# Substitutions in a nanobody against cytochrome C

An arginine, set beside an aspartate on a helix, marked the largely helical site that this nanobody was modelled against on cytochrome C from Desulfuromonadales. All structures and binding outcomes below were computed, and none was measured by experiment.

Target: MNKSILFFSLFFLLAVQGQANEAPSLSLGKTLFESTELGSKGKSCQTCHSQGKGLDMIGDFNDEELKDIINACLRDALGGKLISVESQEMVALLAYVRKFQKR

Starting nanobody: QVQLVESGGGLVQAGGSLRLSCAASGRTRSIYAMGWFRQAPGKEREFVAVVGIFSDWTDYAHSVKGRFTISRDNAKNTVYLQMNSLKPEDTAVYYCAVTTYRSVNSEPDYWGQGTQVTVSS

Backbone model:
């Protein structure tokens, strides 16, 4: 007669409370915007865009278009690598950059 | 598509100045950068200058730094190349070029037909 009742360890309790999408981190976005380490040229987004210079019209672009523009600037202006458009870093940077739009 | 129309080329004496213009039309909201290339007879086309549409980011070929200035008027979708202290070596066809934010490799996506600049000694 098989009595294969074993203790099931209930200690797989994953205290997972943060399954909801988190709001973009403006603190991370600011850090990335000011970082000179995103590329090879020793420049940051802030080097060219201090106080949001040139960013007032970015409300004309949807999020996907603006992510592509951000990646073009990373590659060409900073000499950096493209950031995945799905990444926490891109989402944070997008949110921070949008703070400068006026339309 | 983006269409580019250059103007301002011509004949000028060494030491003189010219201002080139390039007006963009069509799908201009896709434009990320505008710039100039040139091609002298018997030589390969070479980079001259570029300006970003979203910032004051510019870059220049070493041979023109301090003599040429690129600028833009976003309301007119127009880029300018102010060429000062011209030398006979600057004689070339000057091409306007556009890079869109879709471009993967920073290569221009659209070209103008070119405008001749001739610098006599």
């Amino acid at each position: 007669m098989n009595k294969s009742i074993l203790f099931f360890s209930l200690f797989f309790l994953l205290a997972v409370q943060g399954q909801a999408n988190e709001a973009p981190s403006l603190s991370l976005g600011k850090t990335l915007f000011e970082s000179t380490e995103l590329g090879s040229k020793g420049k940051s987004c802030q080097t060219c865009h201090s106080q949001g210079k040139g960013l007032d019209m970015i409300g004309d672009f949807n999020d996907e278009e603006l992510k592509d523009i951000i990646n073009a600037c990373l590659r060409d202006a900073l000499g950096g690598k493209l950031i995945s458009v799905e990444s926490q870093e891109m989402v944070a940077l997008l949110a921070y950059v949008r703070k400068f739009q006026k339309r | 598509q983006v269409q580019l129309v250059e103007s301002g080329g011509g004949l000028v004496q060494a030491g003189g100045s010219l201002r080139l213009s390039c007006a963009a039309s069509g799908r201009t909201r896709s434009i990320y950068a505008m710039g100039w290339f040139r091609q002298a007879p018997g030589k390969e086309r070479e980079f001259v200058a570029v300006v970003g549409i979203f910032s004051d980011w510019t870059d220049y070929a070493h041979s023109v730094k301090g003599r040429f200035t690129i600028s833009r008027d976003n309301a007119k979708n127009t880029v300018y190349l102010q060429m000062n202290s011209l030398k006979p070596e600057d004689t070339a066809v000057y091409y306007c070029a556009v890079t869109t934010y879709r471009s993967v490799n920073s290569e221009p996506d659209y070209w103008g037909q070119g405008t001749q600049v001739t610098v006599s000694s």

Residues are numbered sequentially along each chain, not by an antibody scheme. In the starting model, Arg29 of CDR1 formed a salt bridge with target Glu65, hydrogen-bonded to the backbone of Asp60 and lay against Phe61. In CDR2, Phe54 covered target Met57, Phe61 and Ile69, while Trp57 rested on Asp76 and Ala77. In CDR3, Tyr101 lay across target Phe61, Glu65, Asp68 and Ile69, and residues 103, 104 and 106 hydrogen-bonded to Arg75. Each design was made from, and compared with, the best one so far, called the working design.

1. With A33K in CDR1, computed binding went up. Alanine had made no lasting contact, whereas lysine formed a salt bridge with target Asp76. Its long, positively charged side chain probably helped by reaching a carboxylate that alanine could not pair with. Lys33 entered the working design.

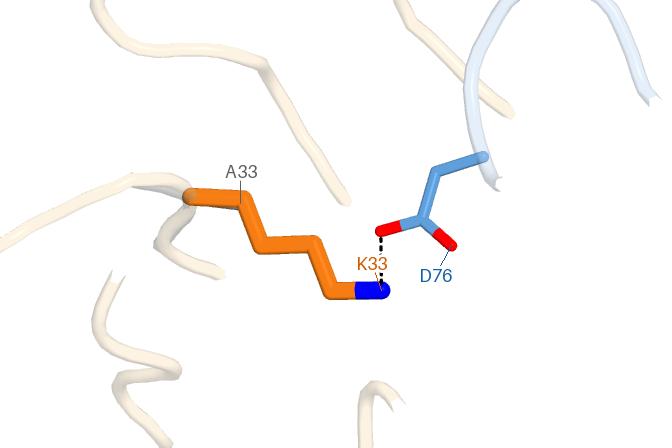
A33K beside target Asp76, with the old side chain gray, the new one orange and target residues blue. In every panel, a dashed line is a polar contact in that particular model; only those that persist from model to model count as bonds in the text.

2. Y32W in CDR1 left computed binding about level. Tyrosine had rested on target Ala72, Cys73 and Asp76 and hydrogen-bonded to the Ala72 backbone. Tryptophan covered the same residues plus Ile69 and hydrogen-bonded to Asp76 instead, while binder Lys33 settled against Asp76. The larger ring brought no apparent benefit, and Tyr32 stayed.

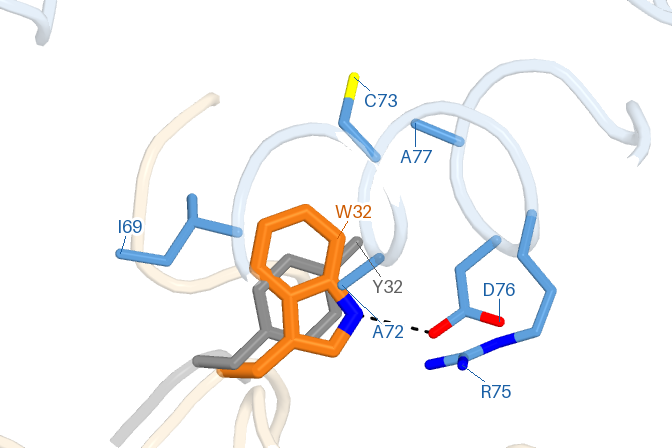
Y32W with target Ile69, Ala72, Cys73 and Asp76.

3. R29N in CDR1, together with Y101F in CDR3, gave a design expected to be a weaker binder. The short, neutral Asn29 lost the salt bridge to target Glu65 and the hydrogen bond to Asp60, and only grazed Phe61. Phe101 kept the ring contacts but lacked the hydroxyl that had bonded to Glu65. Either loss could have been responsible, and neither substitution was kept.

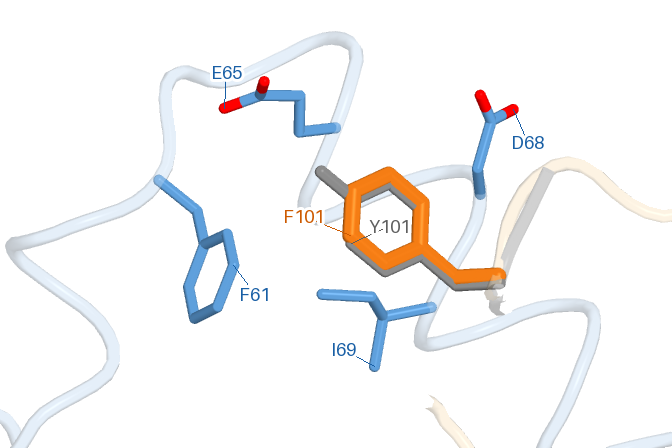
Y101F with target Phe61, Glu65, Asp68 and Ile69.

4. Y32S was expected to make a stronger binder. Serine gave up the tyrosine's packing and hydrogen bond and only brushed target Ala72 and Asp76, while binder Lys33 moved into close contact with Asp76. A small neighbor may have given the lysine room, but the same contact had appeared with tryptophan, so the contacts did not fully explain the gain. Ser32 was carried forward.

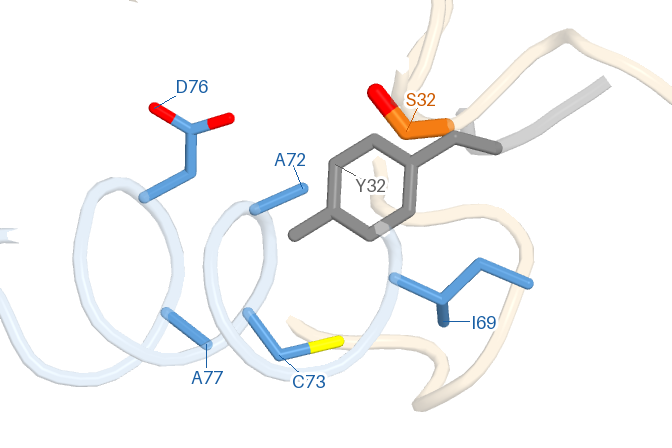
Y32S with target Ala72, Cys73 and Asp76.

5. When K33A was combined with N105T in CDR3, computed binding went down. Ala33 lost both the salt bridge and the packing with target Asp76. Thr105 kept the backbone hydrogen bond to Arg75, and binder Val104 gained contact with Leu82. The missing charge pair was the likelier cause, although this design alone could not separate the substitutions. Both were dropped.

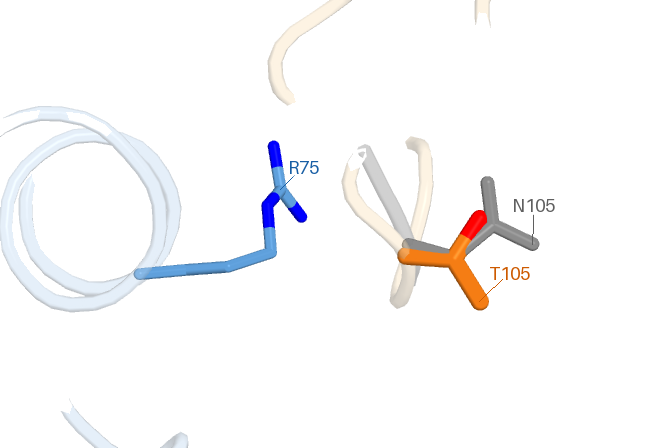
N105T beside target Arg75.

6. The CDR3 pair V104L and N105T made little difference to computed binding. Leucine, like valine, only skimmed target Arg75 and Leu82, and residue 105 retained its backbone hydrogen bond to Arg75. Binder Ser106 lost its hydrogen bond to Asp76 at no evident cost. The working design was unchanged.

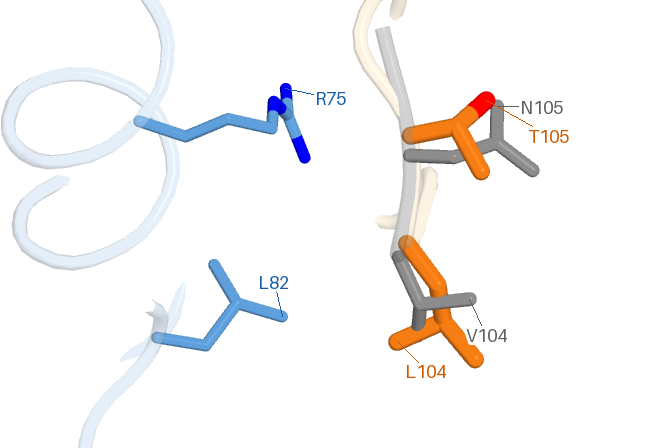
V104L and N105T with target Arg75 and Leu82.

7. A design carrying Y101V and N105R was expected to bind more weakly. Val101 still touched target Asp68 and Ile69 but no longer reached Phe61 or Glu65. Arg105 lost the backbone hydrogen bond to Arg75 and placed another positive charge in its vicinity. New hydrogen bonds from binder residues 32, 100 and 101 to Arg75, and from Ser32 to Asp76, apparently did not compensate. The pair was discarded.

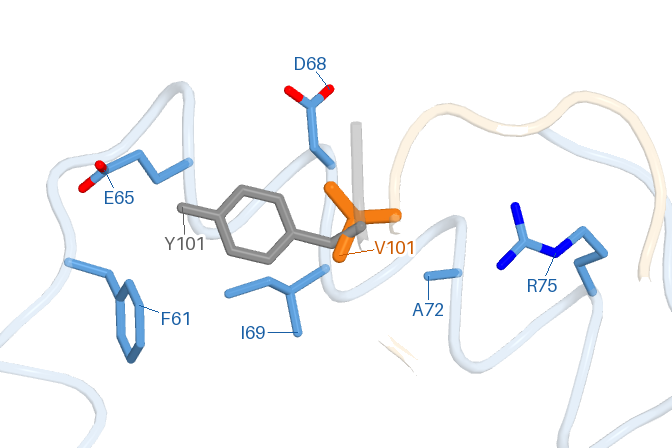
Y101V with target Phe61, Glu65, Asp68 and Ile69.

8. Computed binding went down with R29P and N105Q. Proline, which has neither a charge nor a hydrogen-bond donor, lost the links to target Asp60 and Glu65 and scarcely met Phe61. Gln105 preserved the backbone hydrogen bond to Arg75. The contacts therefore pointed to the loss of Arg29, without isolating it, and the working design stood.

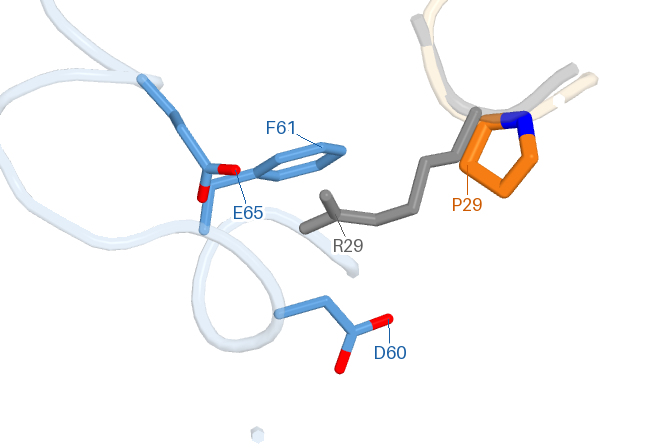
R29P with target Asp60, Phe61 and Glu65.

9. N105T alone left computed binding essentially unchanged. The hydrogen bond to target Arg75 involved the backbone and survived the change of side chain, while binder Val104 gained contact with Leu82. This suggested that K33A had caused the decline in design 5. The threonine was not adopted here.

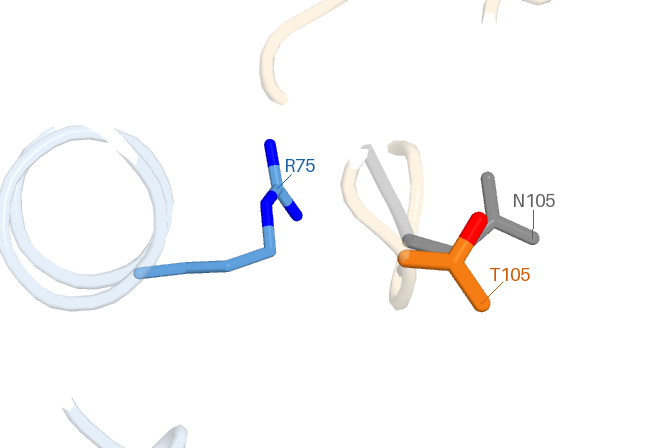
N105T alone, beside target Arg75.

10. With Y101E, computed binding went down sharply. Glutamate gave up the ring's packing on target Phe61, Glu65, Asp68 and Ile69 and brought a negative charge close to Asp68, gaining only a backbone hydrogen bond to Arg75. Lost packing and charge repulsion probably acted together on this partly hydrophobic, partly acidic patch. Tyr101 was retained.

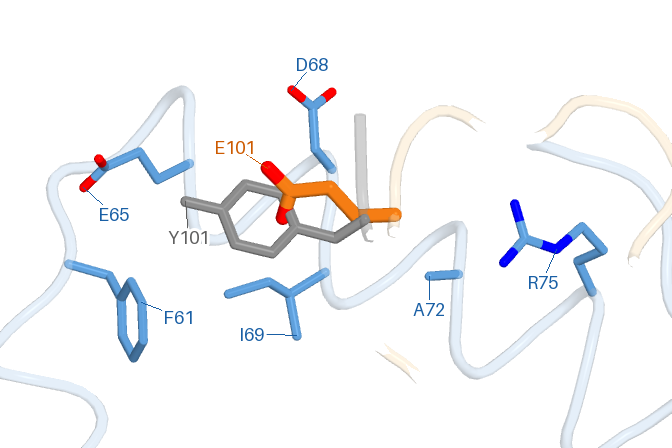
Y101E with target Phe61, Glu65, Asp68 and Ile69.

11. R29G with Y101H was expected to be a much weaker binder. The nanobody shifted on the target, and Gly29 kept none of the arginine's contacts with Asp60, Phe61 and Glu65. His101 moved onto target Ile69, Ala72, Cys73 and Asp76, hydrogen-bonding to the last, and binder Asn105 lost its bond to Arg75. Removing both side chains that met Phe61 and Glu65 may have unseated that edge of the interface. Neither substitution was kept.

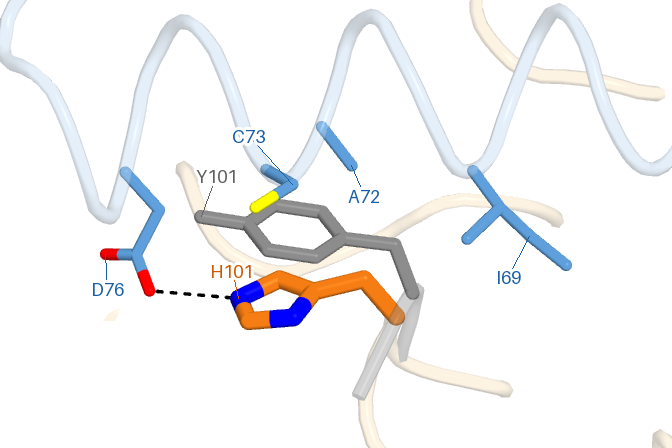
Y101H with target Ile69, Ala72, Cys73 and Asp76, with the old binder laid onto the new pose.

12. On its own, V104L had no clear effect on computed binding. Both side chains made only glancing contact with target Arg75 and Leu82, so the extra carbon seemed to find nothing to fill. Val104 remained.

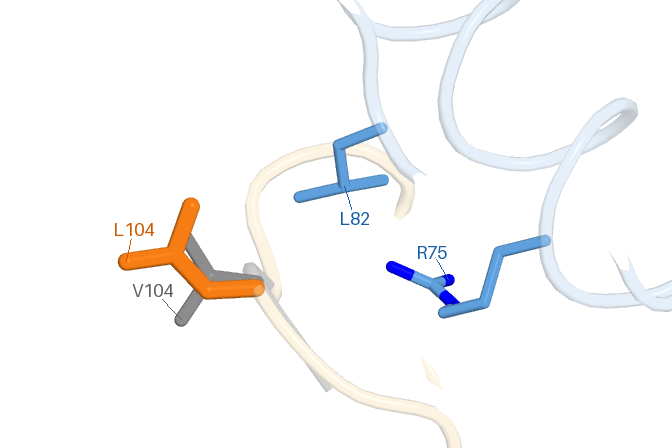
V104L with target Arg75 and Leu82.

13. N105T and S106G, both in CDR3, gave a design expected to be a stronger binder. Thr105 lost the hydrogen bond to target Arg75, and Gly106 lost that to Asp76. Elsewhere, the backbone of binder Val104 bonded to Arg75 and Tyr101 regained its bond to Glu65, although Lys33 came near the like-charged Arg75. Because N105T alone had been neutral, the glycine probably mattered, alone or with the threonine, perhaps by letting the loop settle differently. Both entered the working design.

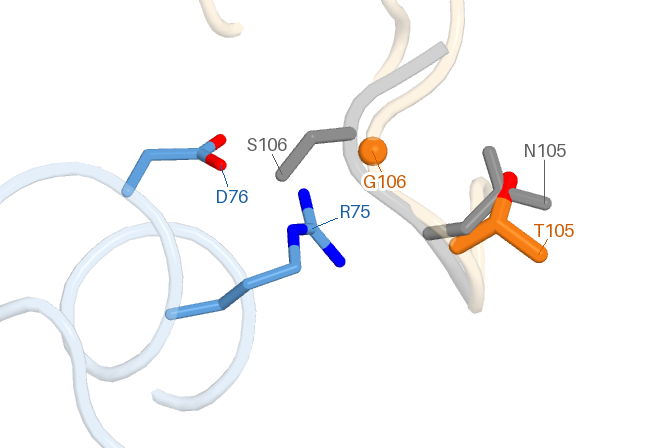
S106G and N105T with target Arg75 and Asp76.

14. K33A, now made alone, sent computed binding far down. Alanine removed the positive charge near target Arg75, but also the salt bridge and packing with Asp76. Contacts gained in CDR2, between Ser55 and target His49 and between Asp56 and target Lys53, did not make up for this. The pairing with Asp76 appeared to outweigh any repulsion from Arg75, and Lys33 was retained.

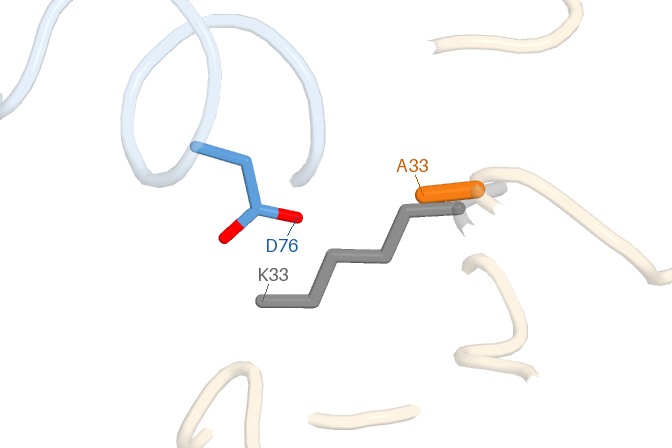
K33A beside target Asp76.

15. V104L in the updated working design again left computed binding about the same. Leucine lay against target Leu82, as valine now did, but the backbone hydrogen bond to Arg75 was lost. Either hydrophobic side chain seemed adequate, and the substitution was not taken up.

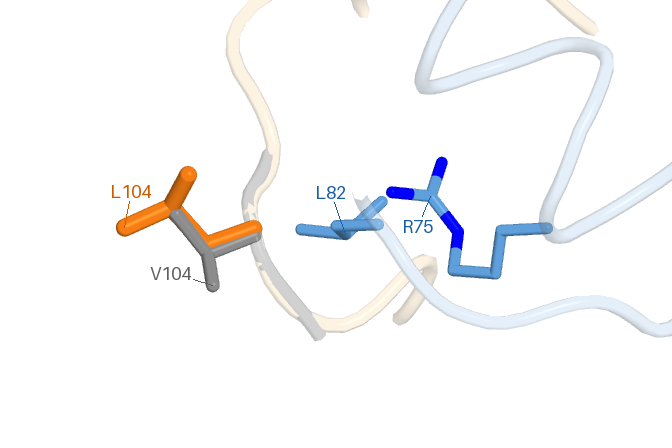
V104L with target Arg75 and Leu82.

16. With S55A in CDR2 added alongside V104L, computed binding went up. Ala55 rested on target Cys48 just as serine had, and Leu104 again kept the Leu82 contact while losing the bond to Arg75. Since V104L alone had been neutral, S55A was the probable contributor, possibly in concert with it. A methyl group may suit the cysteine better than a hydroxyl does, but the contacts showed no such difference. Both substitutions were kept.

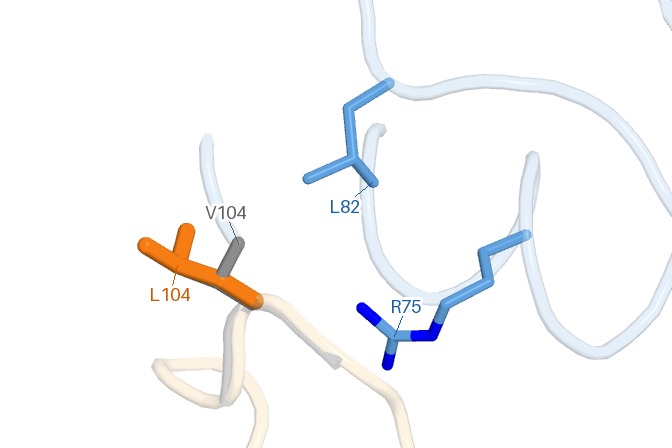
V104L, made together with S55A, with target Arg75 and Leu82.

Design 16 was the best overall and carried Y32S, A33K, S55A, V104L, N105T and S106G. Its interface was predicted with confidence, and it was expected to be a far stronger binder than the starting nanobody.

Final nanobody: QVQLVESGGGLVQAGGSLRLSCAASGRTRSISKMGWFRQAPGKEREFVAVVGIFADWTDYAHSVKGRFTISRDNAKNTVYLQMNSLKPEDTAVYYCAVTTYRSLTGEPDYWGQGTQVTVSS

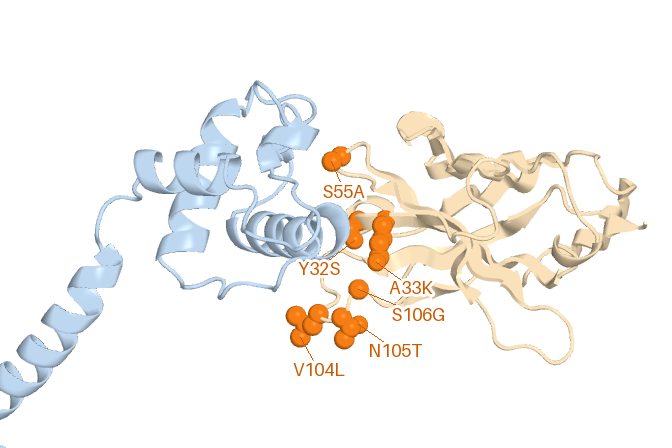
The final complex, with the target pale blue, the binder pale orange and the side chains that differ from the start as orange spheres.

Overall, the predictions favored long, positive side chains facing the target's acidic residues. Lys33 against Asp76 had the clearest support, and Arg29 against Glu65 and the Asp60 backbone also appeared important, although it was only replaced alongside other substitutions. They favored tyrosine at 101, lying across target Glu65, Asp68 and Ile69. Binder Phe54 on Met57, Phe61 and Ile69, Trp57 on Asp76 and Ala77, and the Ser103 backbone bond to Arg75 persisted in the final model but were never varied.

Around these anchors the predictions preferred small residues: serine at 32 and, in paired substitutions, alanine at 55 and glycine at 106. Valine or leucine served at 104 beside target Leu82, and asparagine or threonine at 105. The changes they disfavored were removing the positive side chain at 33 or probably 29, and replacing Tyr101, particularly with an acidic residue next to target Asp68.